# Edits to a nanobody directed at an archaeal LAGLIDADG protein

The binder covers a largely helical surface of a LAGLIDADG homing endonuclease domain-containing protein from a Hadesarchaea archaeon. This surface joins the target's N-terminus, a helix end with its adjoining loop, and a later helix, and it mixes aromatic and aliphatic side chains with charged ones. All structures and effects on binding described here are computed estimates, plausible but never measured.

Target sequence: MYQKERDWILGYLEAKGSFTLNMVRAKDRLYQNPAFFLSQKEREPLLLLRDLTGWGEVRKVGRLYRWEIRRKREVMMLLEFLEGGFRTPTKRRQYEKWKEAVLQWKQRGRS

Starting nanobody (VHH): QVQLVESGGGLVQPGGSLRLSCAASGFIFILHNMGWFRQDPGKEREFVAALDVVEGTTAYADSVKGRFTISRDNAKNTLYLQMNNPKPEDTAVYYCARQKGHDDVGIRSNYAYWGQGTQVTVSS

Folding the sequences together gives this model.
Amino acid sequence: MYQKERDWILGYLEAKGSFTLNMVRAKDRLYQNPAFFLSQKEREPLLLLRDLTGWGEVRKVGRLYRWEIRRKREVMMLLEFLEGGFRTPTKRRQYEKWKEAVLQWKQRGRS
Amino acid sequence: QVQLVESGGGLVQPGGSLRLSCAASGFIFILHNMGWFRQDPGKEREFVAALDVVEGTTAYADSVKGRFTISRDNAKNTLYLQMNNPKPEDTAVYYCARQKGHDDVGIRSNYAYWGQGTQVTVSS
Repeated sequence: MYQKERDWILGYLEAKGSFTLNMVRAKDRLYQNPAFFLSQKEREPLLLLRDLTGWGEVRKVGRLYRWEIRRKREVMMLLEFLEGGFRTPTKRRQYEKWKEAVLQWKQRGRS
Repeated sequence: QVQLVESGGGLVQPGGSLRLSCAASGFIFILHNMGWFRQDPGKEREFVAALDVVEGTTAYADSVKGRFTISRDNAKNTLYLQMNNPKPEDTAVYYCARQKGHDDVGIRSNYAYWGQGTQVTVSS
């Protein structure tokens, strides 16, 4: 049950999802705050993804809708969820780069 | 559609035990903060216990700590509340609830999905 739903979501995220690395200044340092976005024309599939996972928010961005996973707690859950799941080399490389940023973010913001 | 169905309520003697169940469907069970709330007539629903899936921890209202235990069976998509040593003040309708997001598990307004409730009556 979990694995079947995970596999379906992974396929969708691999095809349409985007890893982002936002730069945030705190005191005298620059940090990367990773996020995950998925845009498309129809709102309802994004609401389904949010309802199934409990992650993120759905907002309208121009002519598209975008599912945005930005909260640290949810990004860390997403990291575990995605582990080993992507099949294409490009998405695997993007994930691994993003994973490094997530792990650094985890170490920075314990409190 | 998110569905939460409580069962296992009934009459219990003080000092006995009772286990409530909440069958869940319409979402990926292991990814969500869930909890138990209870309500006396004329009052707001109050927090009893919850699971925080991000931290991997449980939280309890002070009034039930050491007596009630929240748990889940991921294979059955079922949340449990084990009620040991119940007291007359534990008499209430018990609700299973799921958060919309991943926020403070002890705050009622963070919960968007609710079951119909199951009555627990502790004889006096």

Residues are numbered sequentially along each chain, without an antibody numbering scheme. In the starting design, CDR1 residues I28, I30 and L31 lie against a patch that includes target Y2, L52, W55 and F81. CDR2 faces target R73 and M77, while CDR3 reaches target G54 and R71. Each mutant is made from the current lead and compared with it, beginning with the starting design.

## D52W, K100Y and H102D

Combining D52W in CDR2 with K100Y and H102D in CDR3 gives a large predicted loss. In the current lead, binder D52 forms a salt bridge with target R73, K100 sits near the like-charged target R50, and H102 hydrogen-bonds to the backbone of target G54. The mutant has no reliable placement, so any benefit from removing the repulsion cannot be separated from the cost of the other edits.

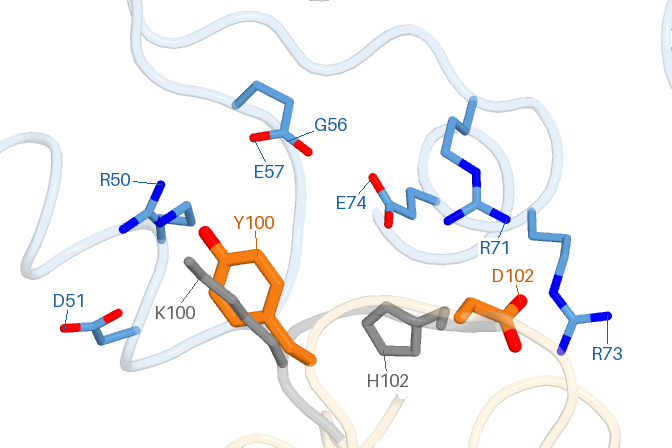
H102D and K100Y, overlaid on the earlier pose near target R50, R71 and R73, with old side chains gray, new ones orange and target residues blue. The close-ups each come from a single predicted structure, whose polar contacts are dashed; only those that persist from model to model count as bonds in the text.

## D52E

On its own, D52E is computed to be strongly unfavorable. Glutamate keeps the charge that pairs with target R73, yet the complex can no longer be modelled with confidence. The extra methylene may fit poorly at the base of CDR2, although the contacts do not establish a cause.

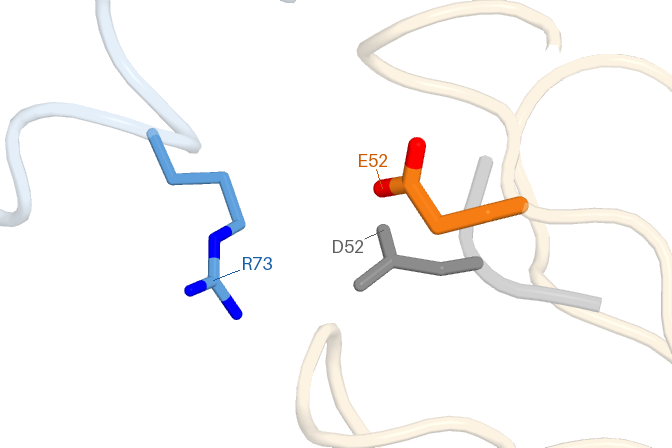
D52E beside target R73.

## G26P and L31V

The CDR1 pair G26P and L31V is expected to hurt badly. Binder G26 only grazes target L52, whereas L31 rests against target T53, W55, M77 and F81. No dependable pose emerges. Valine may be too short for this hydrophobic patch, or proline may restrict a backbone that needs glycine's freedom.

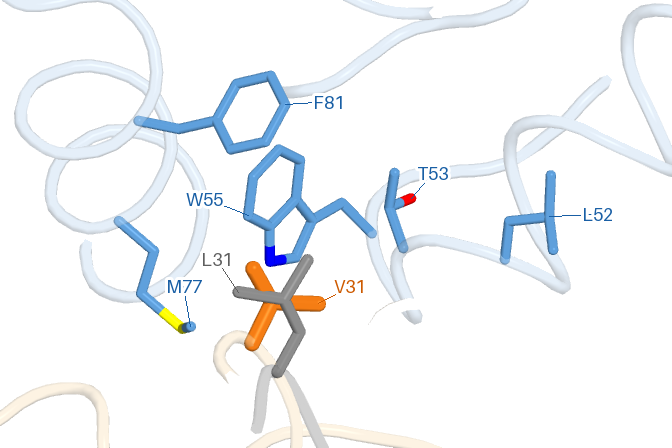
L31V with target T53, W55, M77 and F81.

## F27Y, I28S and Y113N

Together, F27Y, I28S and Y113N are predicted to destabilize the complex severely, leaving its arrangement uncertain. Binder F27 and Y113 are at the fringe of the interface, but I28 contacts target Y2, E5 and L52. Exchanging its hydrocarbon for a small polar group is a plausible cause, though not an isolated one.

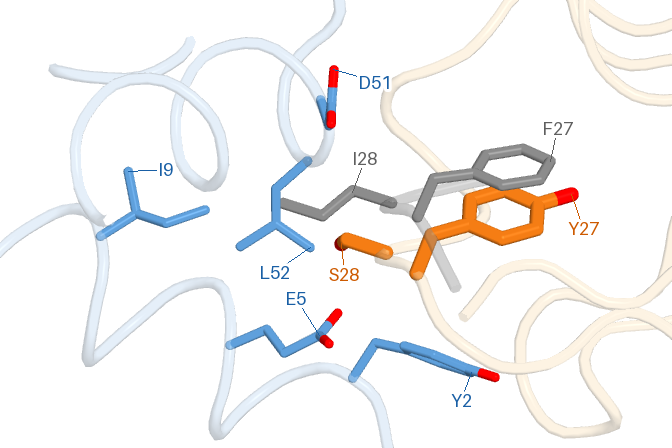
I28S and F27Y near target Y2, E5 and L52.

## I28L, I30P and H102Y

The mutant carrying I28L, I30P and H102Y shows a predicted gain and becomes the current lead. In CDR1, L28 keeps the isoleucine's contacts, including a backbone hydrogen bond with target L52, and adds target T53. P30 touches target Y2 as I30 did.

The larger rearrangement is in CDR3. Y102 gives up the histidine's bond to target G54 for one to target W55, spreads over target W55, R73, E74 and M77, and retains a backbone hydrogen bond to R73. A broad ring with a polar tip seems suited to this mixed surface, but the credit belongs to the edits jointly. The gain comes despite the loss of binder D103's salt bridge with target R71 and binder H32's contacts with target L52 and T53.

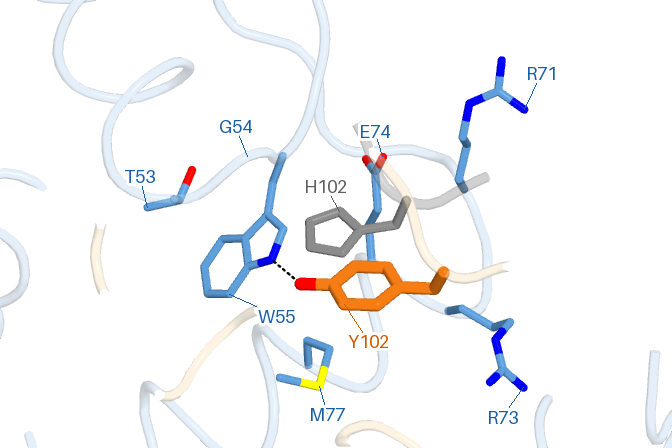
H102Y among target G54, W55, R73, E74 and M77.

## L28S, P30L and D52F

A large predicted loss follows from L28S, P30L and D52F, and the mutant is set aside. The edits shrink the side chain lying against target Y2 and L52, release the proline's backbone constraint, and remove a charge that pairs with target R73. Without a trustworthy pose these effects cannot be ranked, though serine at binder position 28 again accompanies a loss.

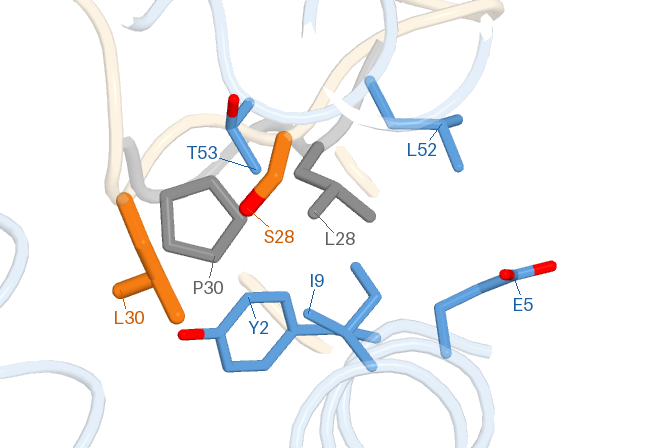
L28S and P30L, overlaid on the earlier pose near target Y2, E5 and L52.

## V54F

The single CDR2 edit V54F is computed to be favorable and is carried forward. Valine touches target R73 and M77, and phenylalanine extends that contact to target M76. The flexible methionines and the aliphatic stem of the arginine probably reward a larger nonpolar partner. Binder L31 and V53 lose contact with target M77, and binder D52 loses its salt bridge with target R73, so that bridge appears dispensable here.

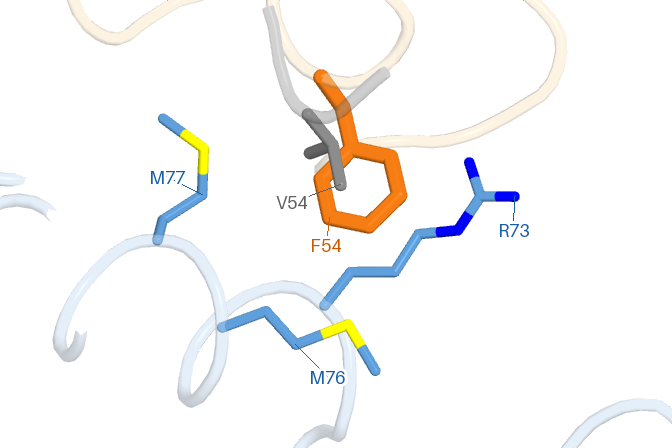
V54F against target R73, M76 and M77.

## R98Y

In CDR3, R98Y is expected to hurt, so arginine stays. Both side chains make only marginal contact with target D51 and G54. In the mutant, however, binder K100 meets target G54 and comes close to target R50. That repulsion, or the removal of a positive charge near the acidic D51, could account for the loss.

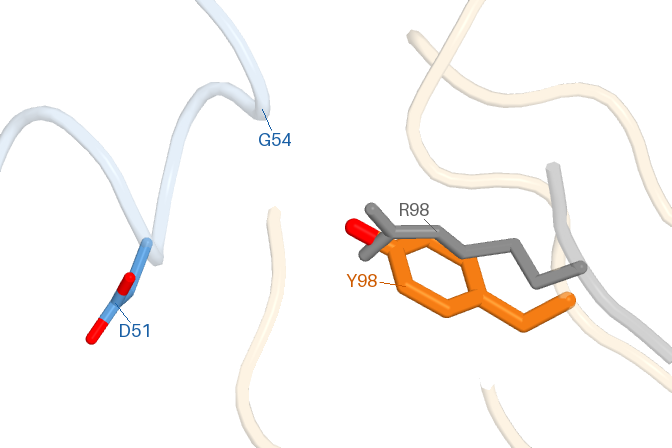
R98Y near target D51 and G54.

## L31P and F54P

Introducing L31P and F54P together is computed to be highly unfavorable, and no credible pose is found. Binder L31 lies against target Y2, W55 and F81, and binder F54 against target R73, M76 and M77. Proline has less reach than either and may also distort both loops.

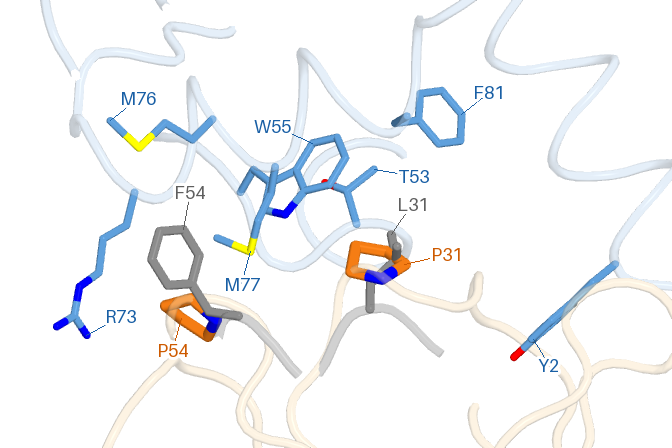
L31P and F54P with target W55, R73, M76, M77 and F81.

## L28F

L28F brings a predicted loss and is not retained. The ring keeps the leucine's contacts with target Y2, E5, L52 and F81, preserves the backbone hydrogen bond, and also reaches target R6 and I9. Elsewhere, binder H32 regains its bond to target L52, while binder E55 loses its salt bridge with target R73. The added bulk may shift the binder slightly, and more contact evidently need not mean a better fit.

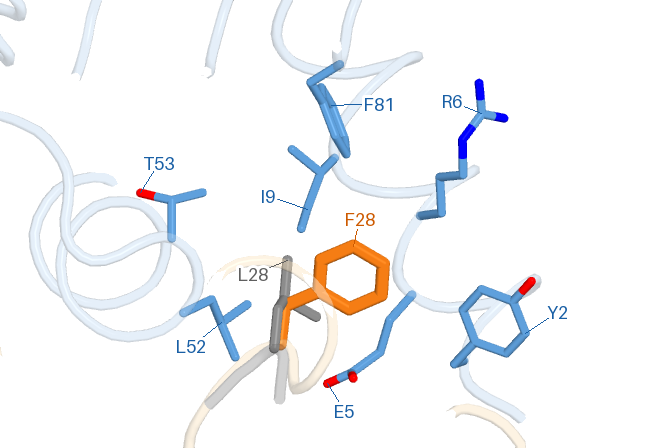
L28F among target Y2, E5, R6, I9, L52 and F81.

## F27E and Y102H

Pairing F27E with the reversion Y102H is predicted to destabilize the complex greatly. Binder E27 brings a negative charge close to target E5, and binder L28 trades its backbone hydrogen bond with target L52 for one with E5. H102 bonds to target G54 again and still touches M77, but lacks the tyrosine's contacts with target W55, R73 and E74. Repulsion, a displaced CDR1 and the smaller ring may all contribute.

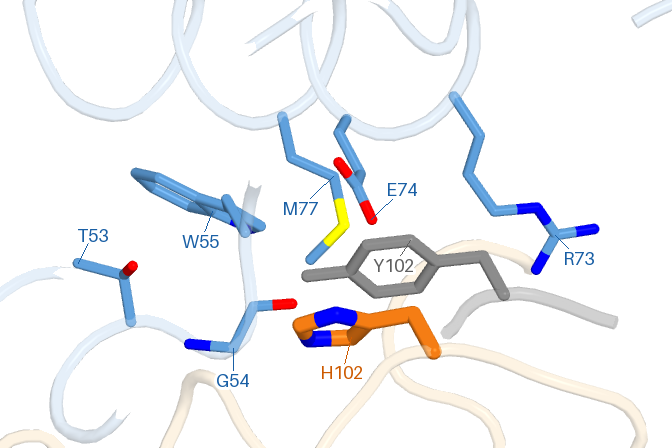
Y102H near target G54, W55, R73, E74 and M77.

## L31E

L31E alone is expected to hurt considerably. The glutamate hydrogen-bonds to target Y2 but abandons the leucine's contacts with target W55 and F81. A carboxylate is costly to strip of water and probably cannot settle against these rings. Neither its hydrogen bond nor new contacts from binder L28 and H32 appear to compensate.

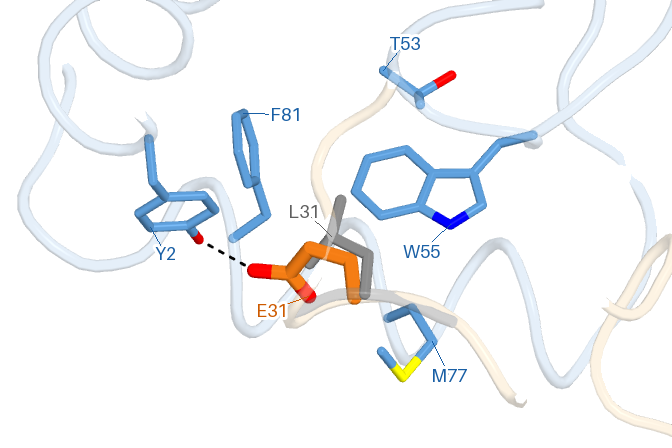
L31E with target Y2, W55 and F81.

## L31S and K100L

With L31S and K100L, the predicted loss is again large, and the binder's position becomes uncertain. Binder K100 merely brushes target G54, so the likelier cause is serine's inability to cover target Y2, W55 and F81. This agrees with L31E, although an effect of K100L on CDR3 cannot be excluded.

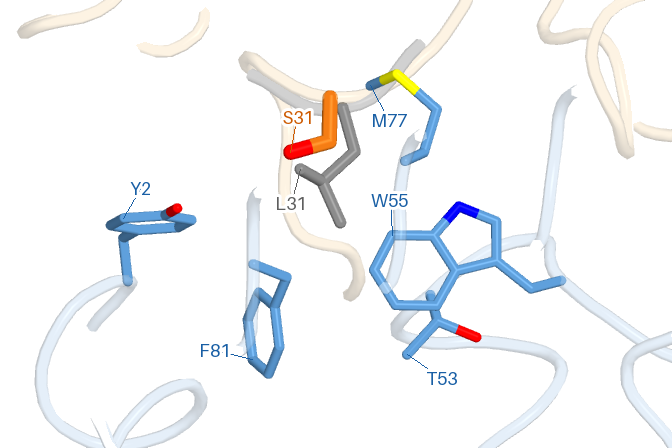
L31S near target Y2, W55 and F81.

## K100W and Y102W

The CDR3 edits K100W and Y102W are computed to be very unfavorable, with no well-defined complex. Tryptophan at binder position 102 is bulkier than tyrosine and lacks its hydroxyl, so it may not preserve the hydrogen bond to target W55. A second indole at the peripheral position 100 could also crowd the loop.

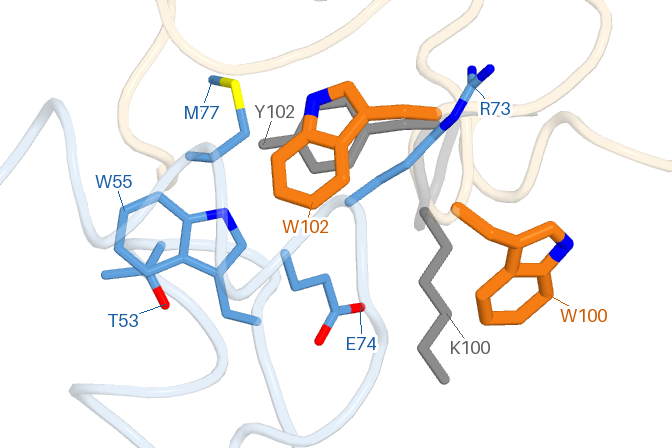
Y102W and K100W, overlaid on the earlier pose near target W55, R73, E74 and M77.

## L31Y and F54M

L31Y with F54M is predicted to stabilize the complex, and this mutant becomes the current lead. Binder Y31 leaves target Y2, keeps W55 and F81, and adds M77 and E80. Its ring plausibly covers the hydrophobic patch while its hydroxyl tolerates the polar edge. Binder M54 retains the phenylalanine's contacts with target R73, M76 and M77, suggesting that this site does not require a ring.

The side chain of binder L28 also shifts from target E5 and L52 toward I9, T53 and W55, and binder E55 loses its salt bridge with target R73. The new contacts point toward Y31, but neither edit is tested alone.

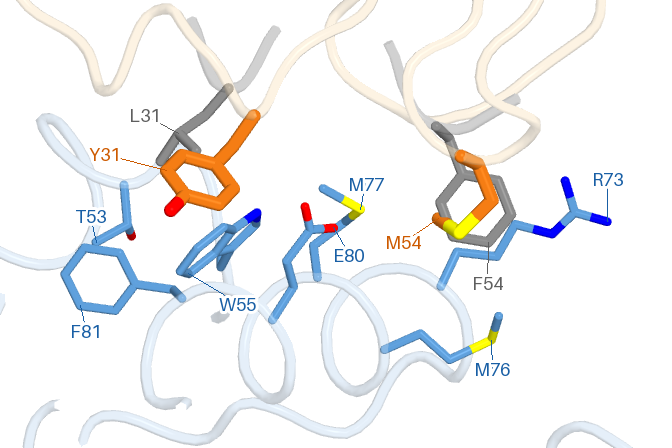
L31Y and F54M with target W55, R73, M76, M77, E80 and F81.

## G26L and L28A

G26L combined with L28A produces a large predicted loss and is discarded. Binder L26 gains a firmer contact with target L52. A28 keeps the backbone hydrogen bond to L52 and touches target T53, but no longer reaches target I9, W55 or F81. Lost hydrophobic contact is the likely explanation, though replacing the glycine may also strain CDR1.

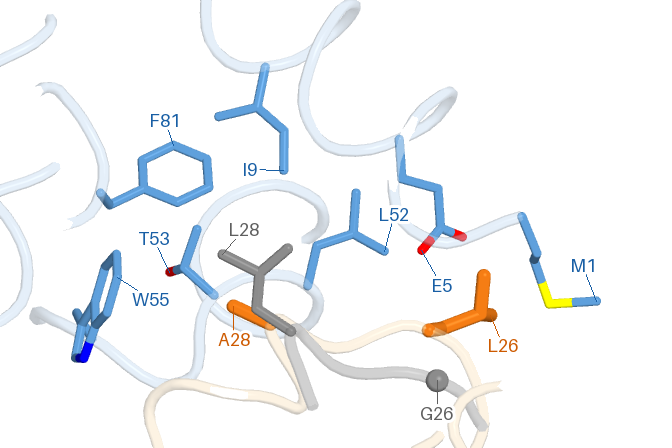
L28A and G26L near target I9, L52, T53, W55 and F81.

## The resulting design

The best design overall is the mutant that introduces L31Y and F54M. Relative to the start it carries I28L, I30P, L31Y, V54M and H102Y, giving a large predicted gain and a confidently modelled interface.

Final sequence: QVQLVESGGGLVQPGGSLRLSCAASGFLFPYHNMGWFRQDPGKEREFVAALDVMEGTTAYADSVKGRFTISRDNAKNTLYLQMNNPKPEDTAVYYCARQKGYDDVGIRSNYAYWGQGTQVTVSS

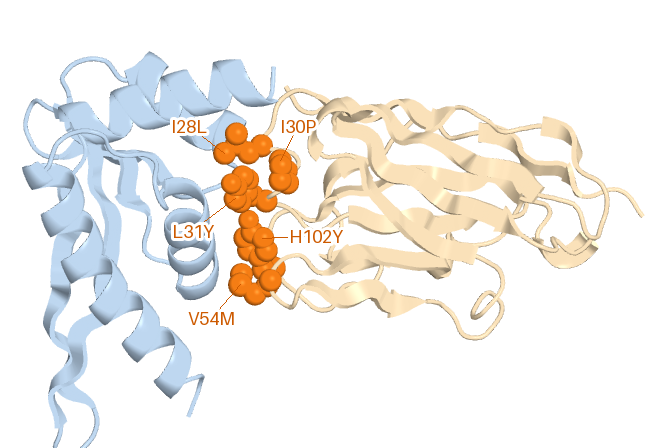
The whole final complex, with the target pale blue, the binder pale orange and the side chains that differ from the start as orange spheres.

## What the target wants from a binder

The predictions favor broad nonpolar coverage of target W55, M77 and F81, supported by hydrogen bonds. Binder position 28 suits leucine, which reaches target I9, T53, W55 and F81 while its backbone bonds to L52. Position 31 suits a large, uncharged side chain, with tyrosine in the best design. Position 54 prefers phenylalanine or methionine, long enough to reach target M76 as well as R73 and M77. Position 102 suits tyrosine, bonded to target W55 and R73. Binder P30, H32 and V53 add supporting contacts with target Y2, T53 and M77, respectively.

The predictions argue against phenylalanine at binder position 28, glutamate at 31 or 52, and tyrosine at 98. Less certainly, because they appear only in combinations, they also disfavor small residues at 28 or 31, proline at 31 or 54, replacement of G26, added tryptophans in CDR3, and an acidic side chain near target E5. Salt bridges seem secondary, since those of the starting design disappear as the computed fit improves.